# Interface variants of a nanobody against ribosomal protein L19

The target was 50S ribosomal protein L19 from a Candidatus Rokubacteria bacterium.

Target sequence: MAKPKPEKKPATPATSRVLPMELKIGDRLVDETGEREVVGRPYTTAGGKNVRVRVQRIGEPGSRHLRTWGAHERISVKRTTAEEGKR

Starting nanobody, numbered sequentially along the chain: EVQLVESGGGLVQPGGSLRLSCAASGFTLSSYDMGWFRQAPGQEREFVALIFGHDGGTDYSDSARGRFTISRDNAKNTVYLQMNSLKPEDTGVYFCAAAEDIYSIYSSGFAYWGQGTQVTVSS

All structures and effects described here were predicted by computation, and none was measured experimentally.

## CDR2 and CDR3 along target residues 43 to 48

Candidate 1 changed I to D at position 105 of the starting nanobody, the initial template. This CDR3 isoleucine lay against target Y43 and T45 and shared a backbone hydrogen bond with T44. The edit was predicted to be harmful. No reliable binding geometry emerged, possibly because this template depended on the nonpolar contact.

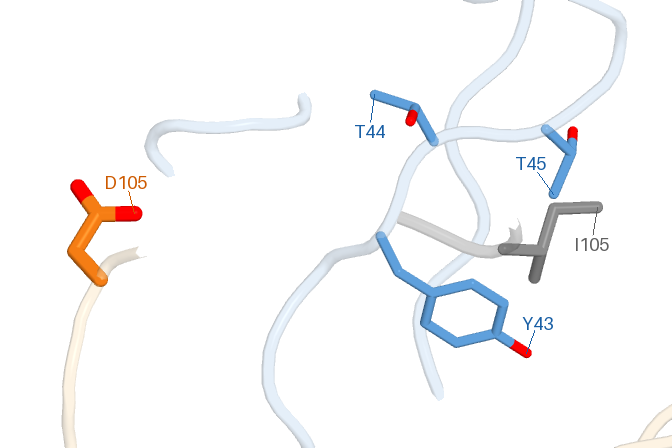
I to D at position 105, overlaid on the template's pose near target Y43, T44 and T45, with the old side chain gray, the new one orange and the target blue. In every panel, a dashed line is a polar contact in that particular model; the discussion ignores those that don't recur across predictions.

Candidate 2 changed F to E at position 52 in CDR2, where the ring rested on target Y43 and R54. Predicted affinity fell, and the nanobody could not be placed with confidence. A charge complementary to arginine apparently could not replace nonpolar packing.

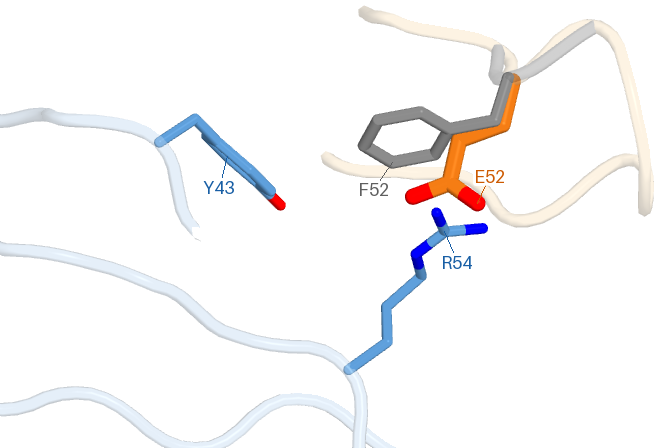
F to E at position 52, overlaid on the template's pose near target Y43 and R54.

Candidate 3 changed Y to E at position 106, whose tyrosine touched target G47 and hydrogen-bonded to the backbone of G47 and G48. The edit was computed to be favorable and entered the template. Glutamate kept only the G47 interactions, so the contacts did not explain the gain.

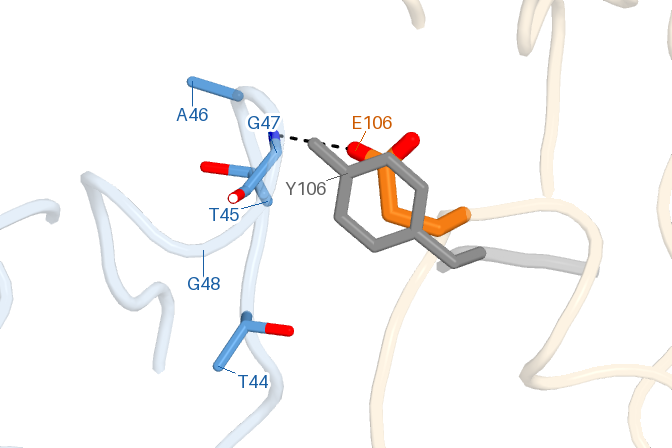
Y to E at position 106, beside target T44 to G48.

Candidate 4 combined D to E at position 101, Y to L at position 103 and E to D at position 106. The old residues formed, respectively, a salt bridge with target R41 and hydrogen bonds to the backbones of T44 and G47. Predicted binding was essentially unchanged, and the template stayed. The bridge and the T44 bond survived, while binder D106 only grazed G47. Conserved charge and a main-chain contact probably explained the tolerance.

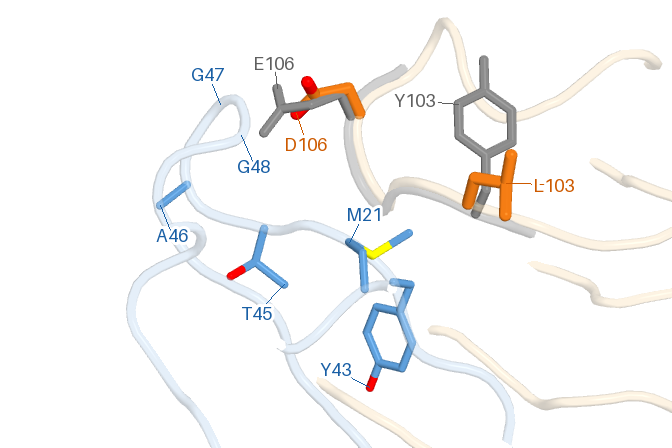
Y to L at position 103 and E to D at position 106, near target M21, Y43 and G47.

## The surface around target Y43 and R54

Candidate 5 changed L to H at position 50, a CDR2 residue in contact with target Y43. Predicted binding was weaker. Histidine found no lasting partner, and binder D55 lost its salt bridge to target R64, suggesting that the polar ring fitted poorly.

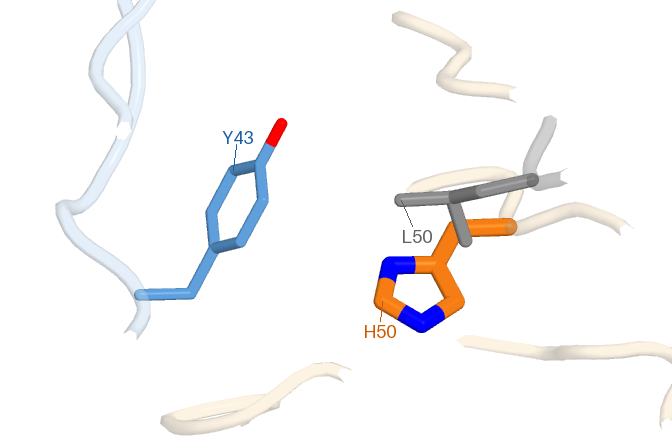
L to H at position 50, beside target Y43.

Candidate 6 changed F to M at position 52, replacing the ring that met target Y43 and R54. Predicted affinity rose, and this became the template. Methionine touched only Y43, but binder D33 gained a salt bridge to target R41, and the backbone of binder T58 bonded to target R54. A flexible nonpolar chain may have let its neighbors settle differently.

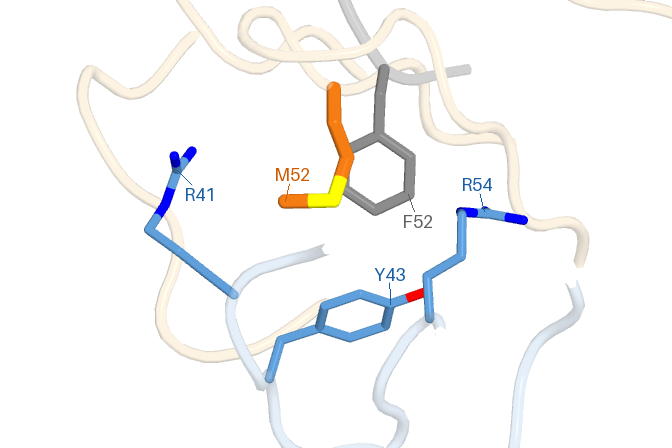
F to M at position 52, with target R41, Y43 and R54.

Candidate 7 changed G to F at position 57, where the CDR2 glycine scarcely reached target R54. The edit was expected to reduce affinity. The ring contacted target R54 and L66, but binder T58 lost its hydrogen bond and binder D101 its packing against target R41. Those losses may have outweighed the gain in this template.

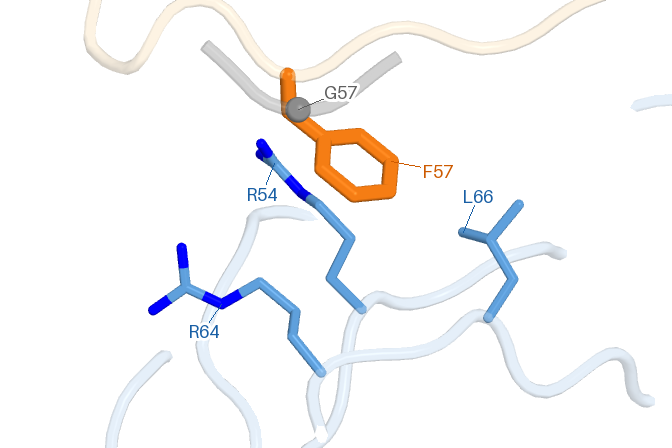
G to F at position 57, with target R54, R64 and L66.

Candidate 8 combined M to F at position 52, G to F at position 57 and G to A at position 109. The methionine had touched target Y43, while the glycines made little or no contact. The combination was predicted to be helpful, and all three edits were carried forward. Binder F52 regained target R54, and F57 spread across target R54, R64, H65 and L66, while A109 had no stable partner. Binder D33 and T58 lost their bonds, and D59 its packing on target Y43. The broader aromatic contact may have compensated, although no edit could be credited alone.

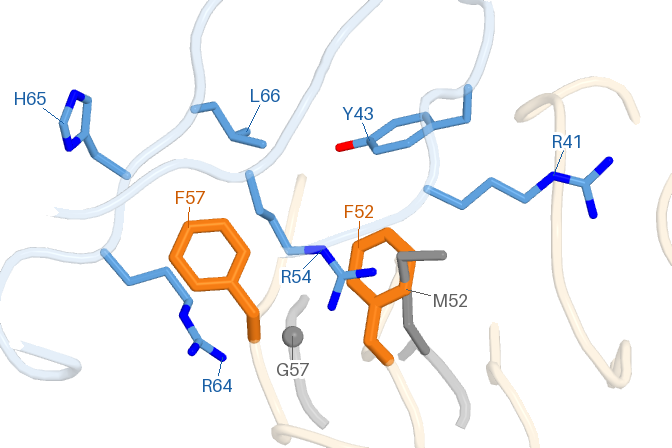
G to F at position 57 and M to F at position 52, with target Y43, R54, R64, H65 and L66.

Candidate 9 changed I to W at position 102, a CDR3 residue lying against target Y43. Predicted affinity fell sharply. Tryptophan still reached Y43, but binder L50 no longer did, and D101 lost its packing against target R41. The bulky indole probably crowded its neighbors.

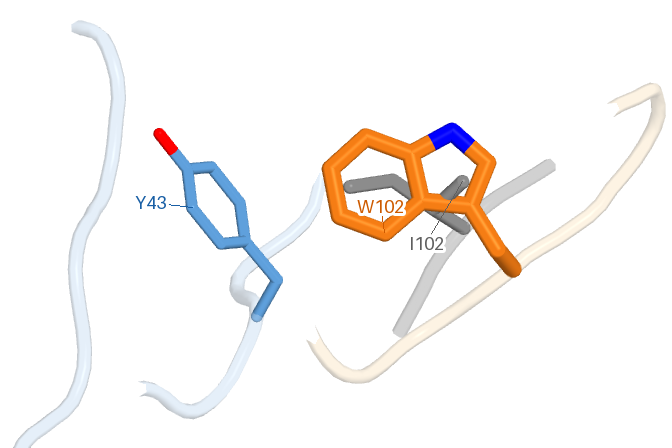
I to W at position 102, beside target Y43.

## The basic patch of target R52, R54 and R64

Candidate 10 combined D to M at position 55, F to Y at position 57 and I to N at position 105. The aspartate had formed salt bridges with target R54 and R64, the ring had covered R54 and R64 to L66, and the isoleucine had lined Y43 to T45. The set was computed to be strongly unfavorable. Both bridges disappeared, binder N105 and L50 lost target Y43, and binder F52 lost target R54, although Y57 hydrogen-bonded to target R64. Lost charge pairing was a plausible cause, but was not isolated.

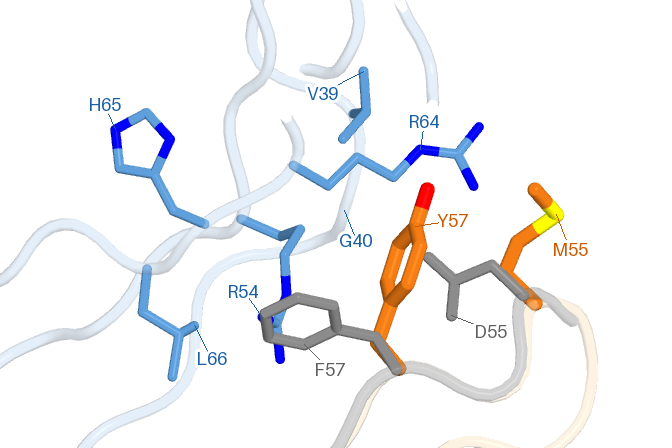
F to Y at position 57 and D to M at position 55, near target V39, R54 and R64.

Candidate 11 changed H to D at position 54, a CDR2 site without a persistent target contact. Predicted binding was stronger, and the edit joined the template. The aspartate formed a salt bridge with target R54, probably improving the charge match with this basic patch.

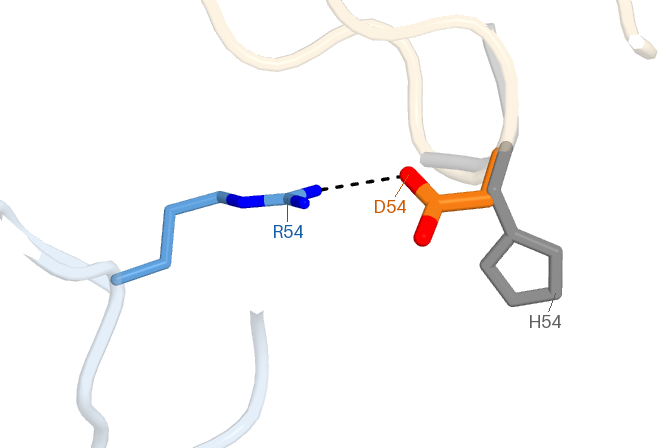
H to D at binder position 54, beside target R54.

Candidate 12 changed D to N at position 59. The aspartate had formed a salt bridge with target R52, hydrogen-bonded to Y43 and touched L66. The edit was predicted to be harmful. Asparagine hydrogen-bonded to both Y43 and R52 and still met L66, which pointed to the missing charge as the cause.

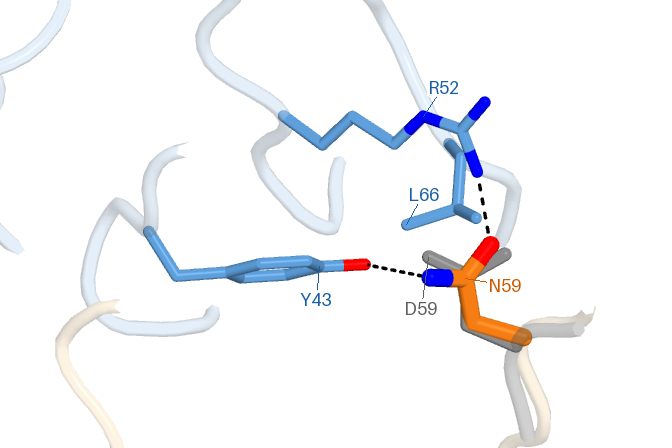
D to N at position 59, with target Y43, R52 and L66.

## Side-chain and backbone contacts across the target strands

Candidate 13 changed L to I at position 50, next to target Y43. The edit was predicted to be harmless but was not adopted. Isoleucine made no lasting contact, suggesting that this packing was dispensable if the residue stayed aliphatic.

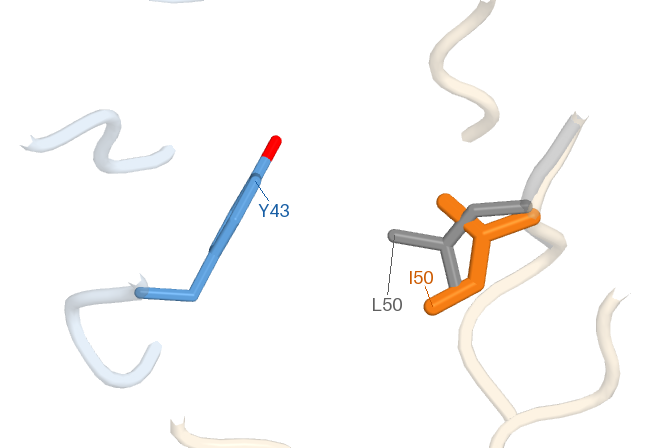
L to I at position 50, beside target Y43.

Candidate 14 changed Y to M at position 103, whose backbone paired with that of target T44. Predicted affinity held level, and the template was retained. The pairing persisted and the backbone gained another bond to T44, consistent with a role largely independent of the side chain.

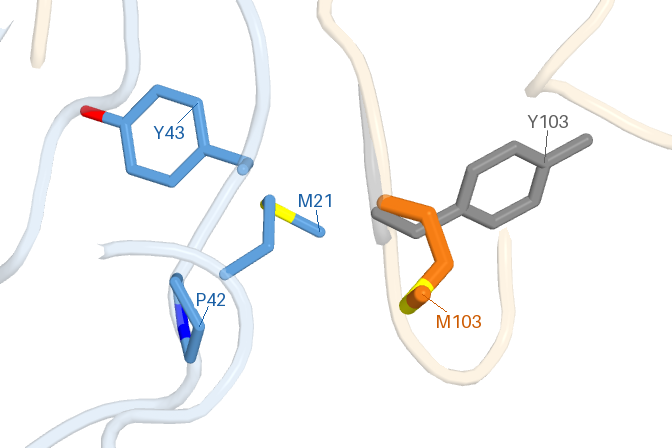
Y to M at position 103, near target M21, P42 and Y43.

Candidate 15 changed F to Y at position 57, over target R54, R64, H65 and L66. The edit was computed to be neutral and was not kept. Tyrosine preserved these contacts and added a hydrogen bond to the R64 backbone, so the ring seemed to matter more than the hydroxyl.

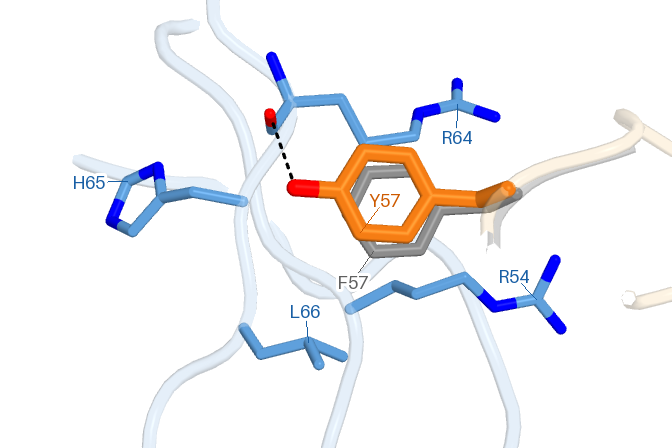
F to Y at position 57, with target R54, R64, H65 and L66.

Candidate 16 combined F to Y at position 52, D to R at position 59 and Y to D at position 103. The phenylalanine had contacted target Y43 and R54, the aspartate Y43, R52 and L66, and the tyrosine T44. Predicted binding was far weaker, and no dependable complex was obtained. Repulsion between the new arginine and target R52 may have contributed, but the edits could not be separated.

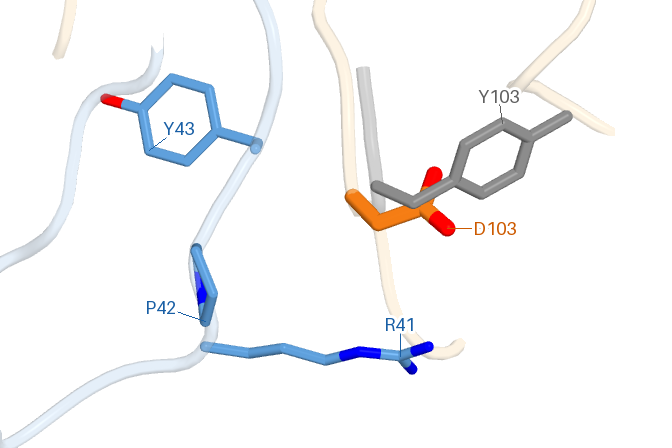
Y to D at position 103, overlaid on the template's pose near target R41, P42 and Y43.

Candidate 17 combined A to D at position 99, I to D at position 105 and E to D at position 106. The alanine had no stable partner, the isoleucine lined target Y43 to T45, and the glutamate now only brushed G47. Predicted affinity was about the same, leaving the template in place. Binder D105 kept target T44 and T45 but lost Y43, and the other two aspartates made no lasting contact. The contrast with candidate 1 suggested that the intervening or accompanying edits offset the loss of isoleucine.

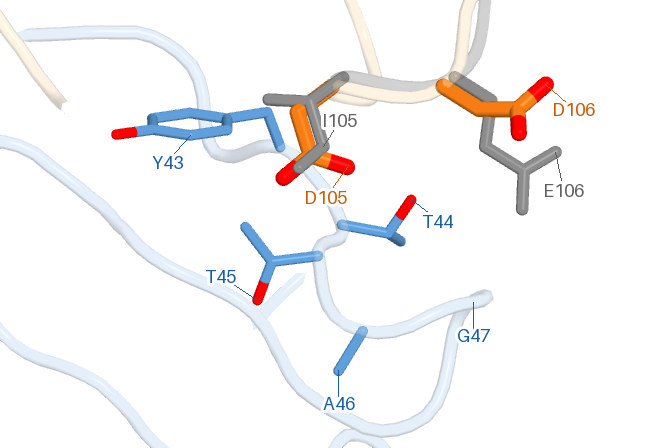
I to D at position 105 and E to D at position 106, along target Y43 to G47.

Candidate 18 changed D to L at position 59, which engaged target Y43, R52 and L66. The edit was expected to reduce affinity. Leucine lay against Y43 and L66 without the salt bridge or side-chain hydrogen bond, and binder L50 lost target Y43. Packing apparently could not substitute for charge here.

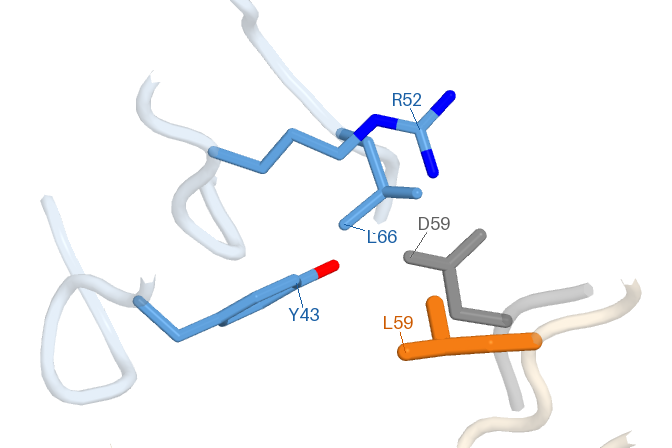
D to L at position 59, with target Y43, R52 and L66.

Candidate 19 changed F to Q at position 52, where the ring met target Y43 and R54. The edit was computed to be unfavorable. Glutamine hydrogen-bonded to R54 but lost Y43, the contact that phenylalanine and methionine shared and probably the more important one.

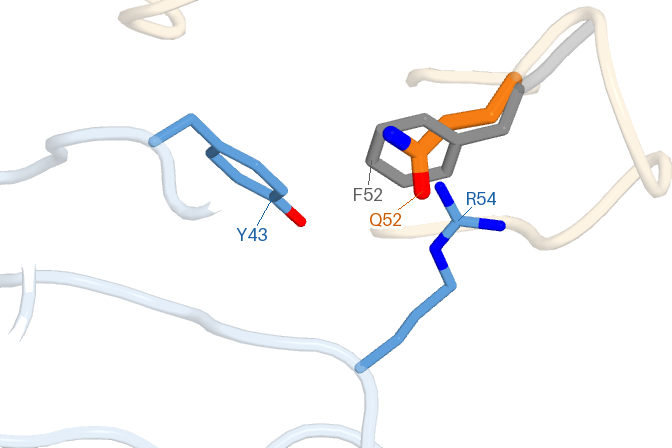
F to Q at position 52, with target Y43 and R54.

## The complete interface

Candidate 11 was the best design overall, with a confidently modelled interface and much stronger predicted binding than the start. It carried H to D at position 54, G to F at position 57, Y to E at position 106 and G to A at position 109.

Final sequence: EVQLVESGGGLVQPGGSLRLSCAASGFTLSSYDMGWFRQAPGQEREFVALIFGDDGFTDYSDSARGRFTISRDNAKNTVYLQMNSLKPEDTGVYFCAAAEDIYSIESSAFAYWGQGTQVTVSS

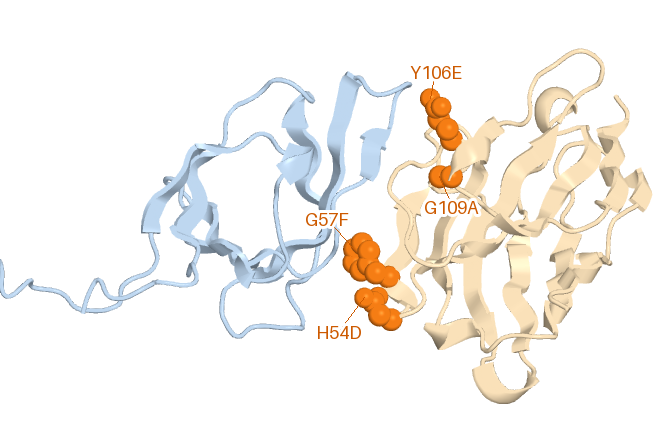
The final complex, with the target pale blue, the binder pale orange and the side chains that differ from the start as orange spheres.

The predictions favored a binder that surrounded target Y43 with nonpolar side chains and met the nearby arginines with acids. On the binder, this meant leucine or isoleucine at 50, phenylalanine or methionine at 52 and isoleucine at 102. Aspartates at 54, 55 and 59 paired with target R54, R64 and R52, and either acid at 101 paired with target R41. An aromatic ring at binder position 57 was favored in the company of F52 and A109. Positions 103 and 105 held target T44 through their backbones and allowed some variation, although isoleucine was the safer choice at 105. Glutamate was preferred to tyrosine at 106, for no evident structural reason.

The predictions argued against histidine at 50, glutamate or glutamine at 52, tryptophan at 102 and loss of the negative charge at 59. Removing the acid at 55 also appeared risky, though it was examined only alongside other edits.